Binder design against a DUF5018 domain-containing protein

The target is a DUF5018 domain-containing protein from Pseudalgibacter alginicilyticus.

Target sequence: MDIIIKNIKIMKNIKNILFFLLTIVMFSSCEPRVELDRGQWGNNSDLINVLLYVYEFDEHELQEFYDTGELTPSVRKVQRGTGVNIDDINHTASIDLPAAYSLVDDVVVIAVQHHGTLVEPLNGAPTMGLPADLTGGSYTYRIHSADGNYTDWVITVNQL

Starting minibinder sequence: SEMKMSKKDLEKVLKDADISPPYINEDGNVVINAQKFKPGKGSEQYNIQFEVDDDDKVKADVLKFEKDKKGNWKEYSAVVDLDLDD

Here is the predicted structure of the unmutated complex.
């Protein structure tokens, strides 16, 4: 199931959930938000999951990517990361790429799921969501919270 | 900074982006984080909070973060009226 269908299904589920939550929230505060109040959004900067996507190419798609740096729409992005471990005390995480895939030979992307606002790469850490050299071992990402604070997370990528 | 964002613009973001599992924050609002990127062009990160206004209509408070050509993060905000049924 591609990412587009996943997003549509999540939107539909959220609509149903929002209706249920309306009755709970009515007695808390009814004032409209004209602009974002960062204090009301809380201090959550938790890392929830780490993902490694591998792009799977046919010969034509690979040549086009080599020539232009752009992915054709038919290229599949497949999650192949395993063994995710998240340490909420030390703010560290790790993920493994199985031996069937290579950080050197494959086109690999790191991404995260989080409860903050912005995930900022620090100290030259790879841009999440873009093909990157992930052979450096560990990377630091700053997850910002809605109230303007942050937590720095060290994510280790292991090649099995 | 403020930006204009339609319901269709938000739907396209959610269709095209990698999203985190939705969660419910301390205020009872549903929250989604999304990342949209294209190789060679940069990335856009969104924090989207769904809330109910005074008229009992659902709206989305959106934060958008994008990196400019100099490598600096720019932040934009919008409120999107979802009109999620009468």
């Amino acid at each position: 199931m591609d990412i587009i269908i996943k997003n549509i299904k999540i939107m539909k589920n959220i609509k149903n959930i929002l209706f249920f939550l309306l009755t709970i929230v009515m007695f808390s505060s009814c004032e409209p938000r004209v602009e974002l109040d960062r204090g009301q959004w809380g201090n959550n900067s938790d890392l929830i999951n780490v993902l490694l996507y591998v792009y799977e190419f046919d010969e034509h798609e690979l040549q086009e990517f080599y020539d232009t740096g752009e992915l054709t729409p038919s290229v599949r992005k497949v999650q192949r990361g395993t063994g995710v471990n998240i340490d909420d005390i030390n703010h560290t995480a790790s993920i493994d790429l199985p031996a069937a895939y290579s950080l050197v030979d494959d086109v690999v992307v790191i991404a995260v799921q989080h409860h903050g606002t912005l995930v900022e790469p620090l100290n030259g850490a790879p841009t999440m969501g873009l093909p990157a050299d992930l052979t450096g071992g560990s990377y630091t990402y700053r997850i910002h919270s809605a109230d303007g604070n942050y937590t720095d997370w060290v994510i280790t990528v292991n090649q099995l | 900074s403020e930006m204009k964002m339609s319901k269709k613009d938000l739907e396209k973001v959610l269709k095209d982006a990698d999203i985190s599992p939705p969660y419910i924050n301390e205020d009872g609002n549903v929250v989604i984080n999304a990342q949209k990127f294209k190789p060679g062009k940069g990335s856009e990160q969104y924090n989207i909070q769904f809330e109910v206004d005074d008229d009992d209509k659902v709206k989305a408070d959106v934060l958008k973060f994008e990196k400019d050509k100099k490598g600096n993060w720019k932040e934009y905000s919008a409120v999107v009226d979802l009109d999620l049924d009468d």

Nothing here has been measured: all structures and effects on binding are model predictions.

The first candidate is N47S, in the binder's third strand. N47 packs against target W41 and T117 and hydrogen-bonds to the backbone of target G116. The variant is predicted to keep about the affinity of the starting design, and it is not kept. The pose shifts and the shorter serine retains only the T117 contact, so the asparagine's extra reach seems dispensable.

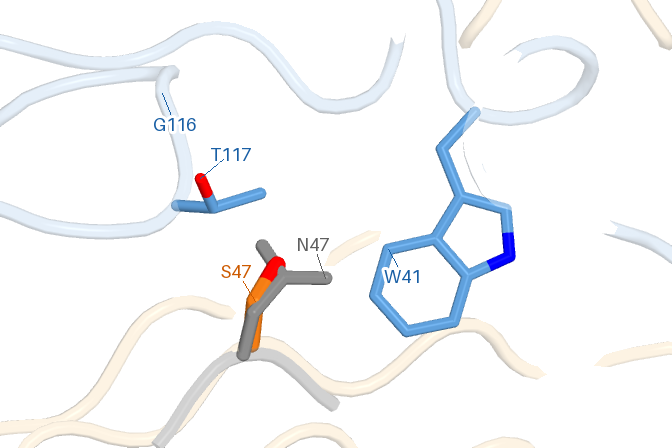
N47S beside target W41, G116 and T117, with the old side chain gray, the new one orange and target residues blue. Here and below, any dashes link polar atoms that lie close in one sampled model; some don't hold up in repeat predictions, and the text doesn't count them.

E75L changes a fifth-strand glutamate that forms a salt bridge with target R38. Relative to the best design so far, it is predicted to bind far worse. The model cannot place the binder reliably. Leucine has no charge to pair with arginine, which is a likely cause.

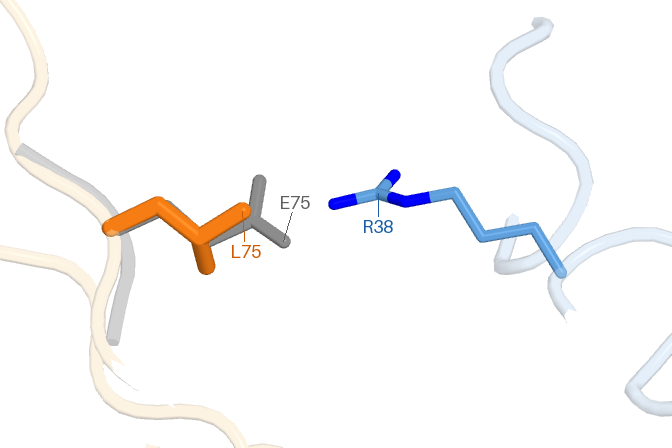
E75L beside target R38.

D27S alters a binder loop residue that only grazes target Q40 and W41. The binding prediction is essentially no change, and D27 stays. In a shifted pose, serine hydrogen-bonds to the Q40 backbone, and the binder gains packing on target M1 and M11 while its N47 leaves W41. These added contacts bring no evident net benefit.

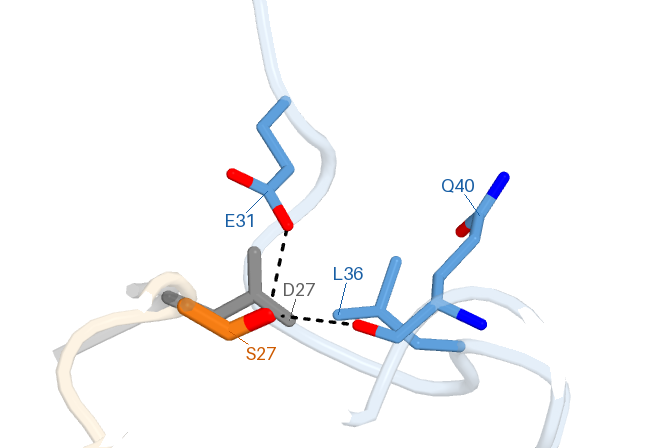
D27S with target E31, L36 and Q40.

L63W enlarges a fourth-strand leucine in faint contact with target R38 and T117. Predicted affinity is far lower than for the best design so far. No dependable complex emerges, perhaps because the gap here cannot hold a large aromatic ring.

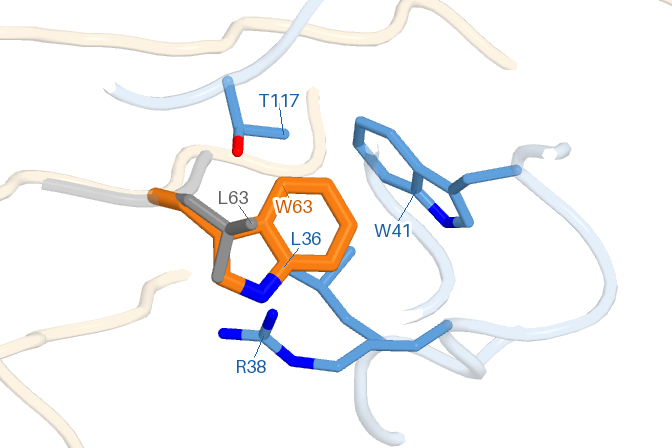
L63W with target L36, R38, W41 and T117.

Q35V+N47S+Q49H combines edits in the second and third strands. Binder Q35 brushes target M128, Q49 packs against target W41, and N47 has its original contacts. With these edits, the complex is expected to be less stable. H49 packs on and hydrogen-bonds to W41, S47 keeps T117, and V35 only skims target M128 and G129. The pose shifts, and binder S20, Y23 and N33 lose hydrogen bonds to the backbone of target H114, H115 and G116, respectively. That may explain the loss, though no single edit can be blamed.

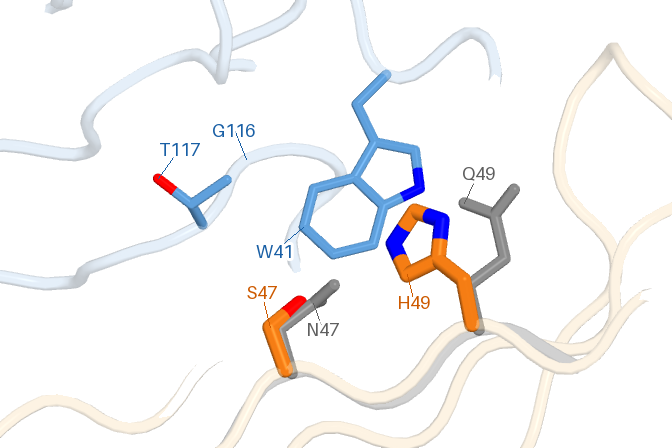
N47S and Q49H with target W41, G116 and T117.

N47S+Q49H+F65Y joins the same third-strand edits to one at binder F65, which lies against target T117 and L118 from the fourth strand. The variant is predicted to gain affinity and becomes the best design so far, carrying all three edits forward. The pose shifts, but S47 still packs on T117, H49 on W41, and Y65 on T117 and L118. These familiar contacts do not explain the gain.

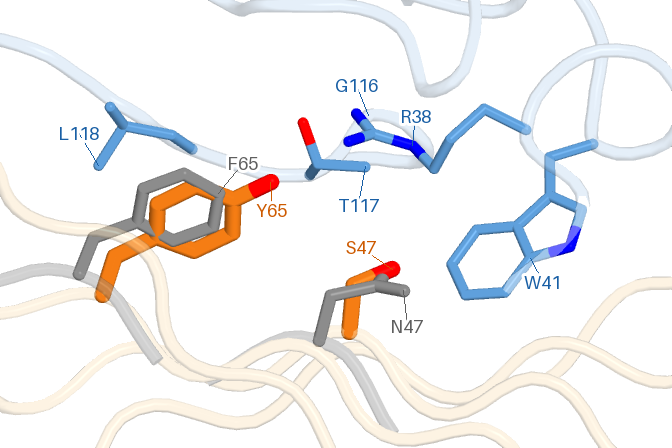
N47S and F65Y with target R38, W41, G116, T117 and L118.

Q35V is next tried alone on this new background, where binder Q35 has no consistent target contact. Relative to the best design so far, it probably binds better in the model, and it is carried forward. Valine packs against target M128, a plausible hydrophobic match from a residue well suited to strands. As the pose shifts, binder F37 gains target Y53 and K77, and binder D18 trades its K77 salt bridge for a hydrogen bond to Y53. This design differs from Q35V+N47S+Q49H only by F65Y, suggesting that the tyrosine helps in this combination.

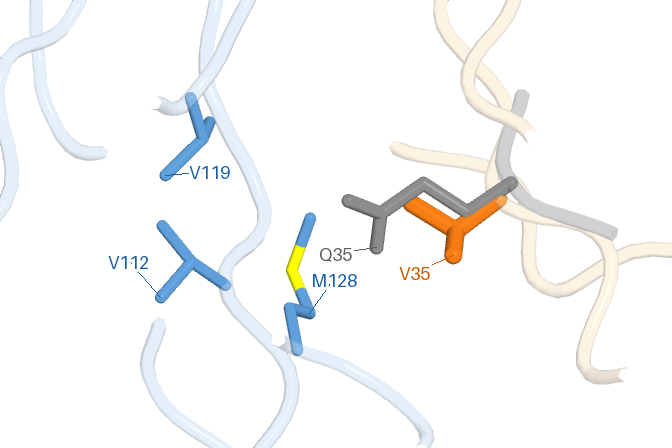
Q35V with target V112, V119 and M128.

S47N+D61W+Y65W restores the asparagine and puts two tryptophans in the fourth strand. Beforehand, binder S47 packs on target T117, D61 on target L36, and Y65 on target T117 and L118. The binding prediction is a large loss. N47 regains its G116 hydrogen bond, W61 spreads across target E35, L36 and W41, and W65 keeps the tyrosine's partners. However, binder P21 loses target I48 and H115, and V35 leaves M128. Together the larger side chains may push the binder away from more valuable contacts.

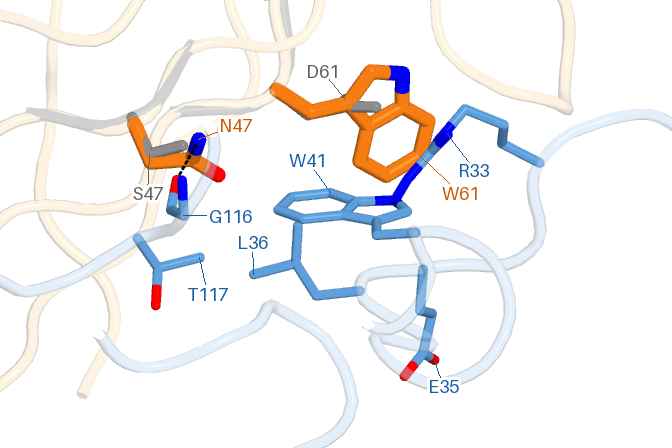
D61W and S47N with target R33, E35, L36, W41, G116 and T117.

S77M lengthens a serine in the binder's fifth strand that rests against target L36. Computed affinity is much lower than for the best design so far. Methionine merely grazes target R38, and in the shifted pose binder D18 and F37 lose Y53 contacts while P21 loses its H115 hydrogen bond. The close approach to L36 may require a small residue.

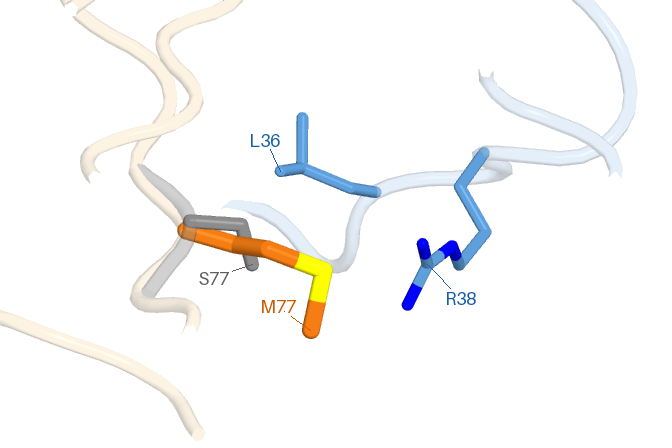
S77M with target L36 and R38.

E75D shortens the binder glutamate that pairs with target R38. With this edit, the complex is expected to be far less stable. The model finds no convincing arrangement. Since aspartate keeps the charge, reach or strand preference probably matters too, and glutamate supplies both.

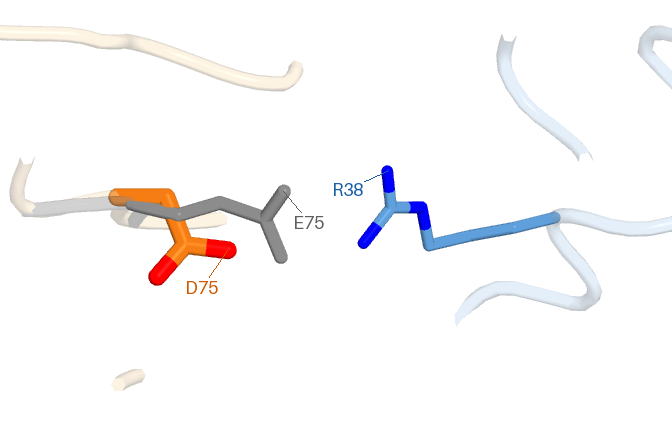
E75D beside target R38.

E26I replaces a binder loop glutamate that lightly touches target N43. The variant is predicted to lose much of its affinity. The binder docks differently, with isoleucine just brushing target L36 and D37. The old contact is too faint to explain this, although a branched hydrophobic residue may disturb the loop.

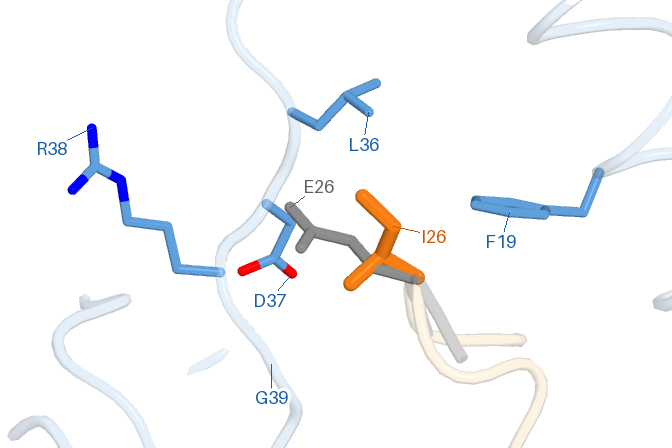
E26I with target F19, L36, D37, R38 and G39.

N33S+S43F+E75Q edits three strands. Binder N33 packs on target H114 and hydrogen-bonds to the backbone of H114 and G116, S43 hydrogen-bonds to the backbone of target M128, and E75 pairs with R38. Relative to the best design so far, the modelled binding is far worse. No reliable pose results. Each edit could disrupt a polar contact, and their effects cannot be separated.

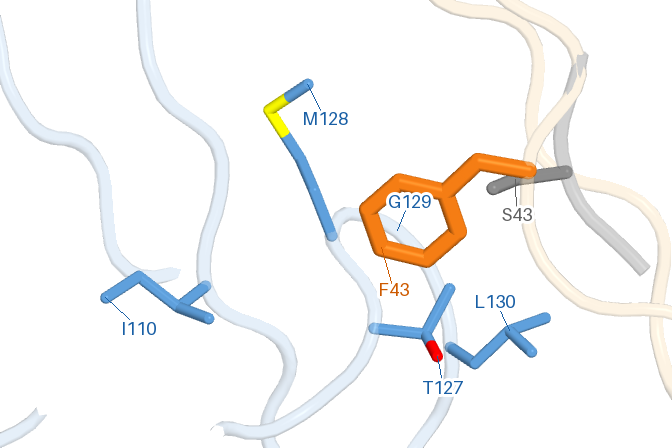
S43F with target I110, T127, M128, G129 and L130.

P21E replaces a binder loop proline that packs on target I48 and Q113 and makes a backbone hydrogen bond to target H115. The binding prediction is a steep loss. Glutamate is left with a backbone hydrogen bond to Q113, and neighboring binder I19 and S20 lose their hydrogen bonds to target Q113 and H114. Proline's rigid ring probably holds this loop in shape as well as providing packing.

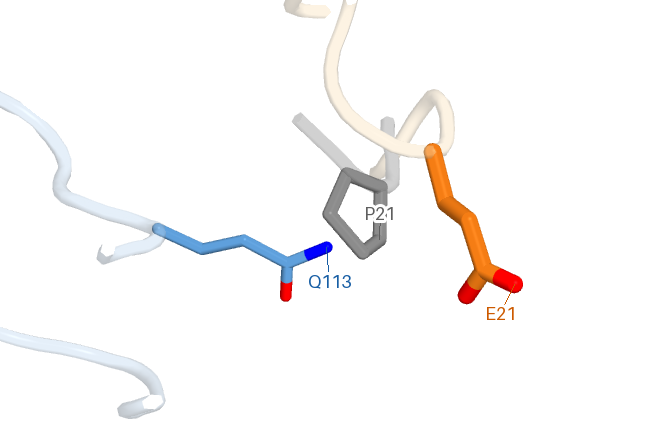
P21E beside target Q113.

K67F changes a fourth-strand lysine in marginal contact with target T127. Predicted affinity is higher than for the best design so far, and the edit is carried forward. Phenylalanine packs against target L118, P121 and T127, so covering this largely nonpolar patch is the likely benefit. The pose shifts, adding packing on target M1 and M11 while costing a few contacts, including binder Y65 on T117 and W73 on P121.

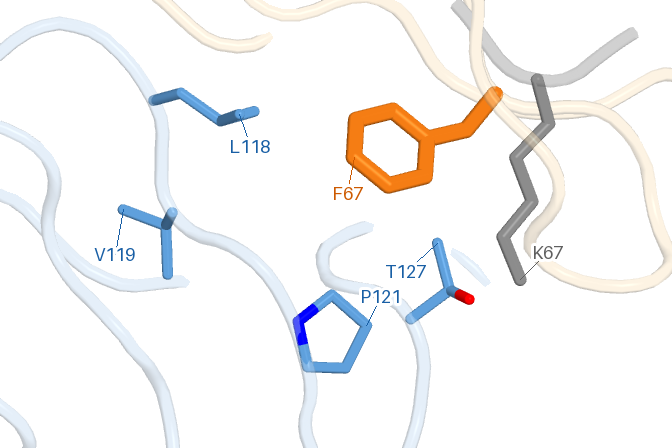
K67F with target L118, V119, P121 and T127.

D56E+L63Y+F67R edits the fourth strand throughout. Binder D56 has a salt bridge with target K12 and a backbone hydrogen bond to target K9, L63 now packs on T117, and F67 covers its patch. With these edits, the complex is expected to be much less stable. The model settles on no credible pose. A ring at 63 and a positive charge at 67 both fit earlier warning signs, but neither effect is isolated from the other or from D56E.

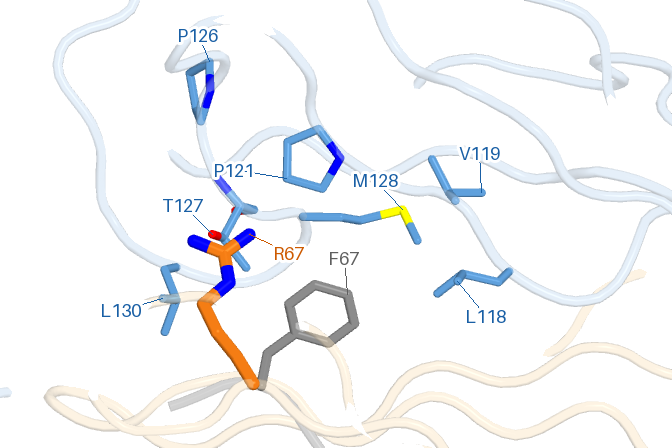
F67R with target L118, V119, P121, P126, T127, M128 and L130.

V58L enlarges a fourth-strand valine packed against I5, I8 and K9 on a target helix. The variant is predicted to lose affinity heavily. Its placement is unreliable, suggesting that this snug site depends on valine's size and shape as well as its hydrophobicity.

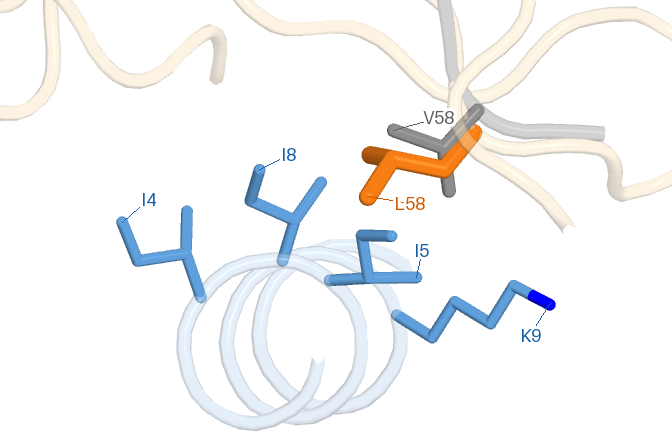
V58L with target I4, I5, I8 and K9.

The best design overall carries Q35V+N47S+Q49H+F65Y+K67F. It has a confidently modelled interface and is predicted to bind far better than the starting design.

Final sequence: SEMKMSKKDLEKVLKDADISPPYINEDGNVVINAVKFKPGKGSEQYSIHFEVDDDDKVKADVLKYEFDKKGNWKEYSAVVDLDLDD

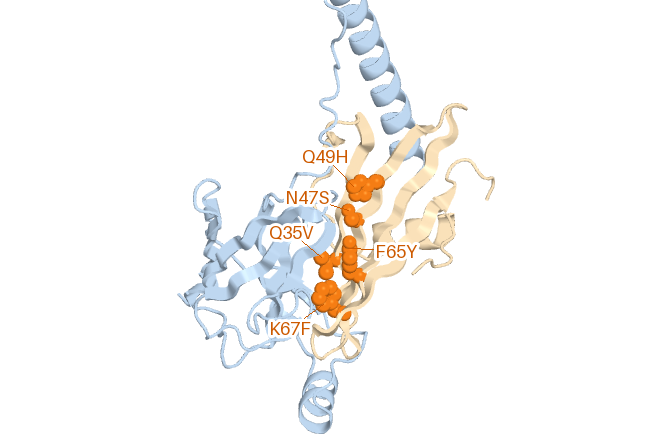
The final complex, with the target pale blue, the binder pale orange and side chains that differ from the start shown as orange spheres.

The predictions favor a binder that hydrogen-bonds along target Q113 to G116, using a loop with proline at binder position 21, supported by S20, Y23 and N33. They favor hydrophobic packing nearby: valine at binder 35 against target M128, phenylalanine at 67 against target L118, P121 and T127, and tyrosine at 65 against L118. Binder F37 also covers target Y53, K77, V109 and G129, while V58 fits the target helix at I5, I8 and K9. Binder positions 27 and 47 tolerate serine.

The predictions also favor keeping glutamate at binder 26 and 75, although the E75 salt bridge with target R38 is not among the final model's steady contacts. They argue against extra bulk at binder 58, 63 and 77, and against new contacts that come at the cost of those along target Q113 to G116.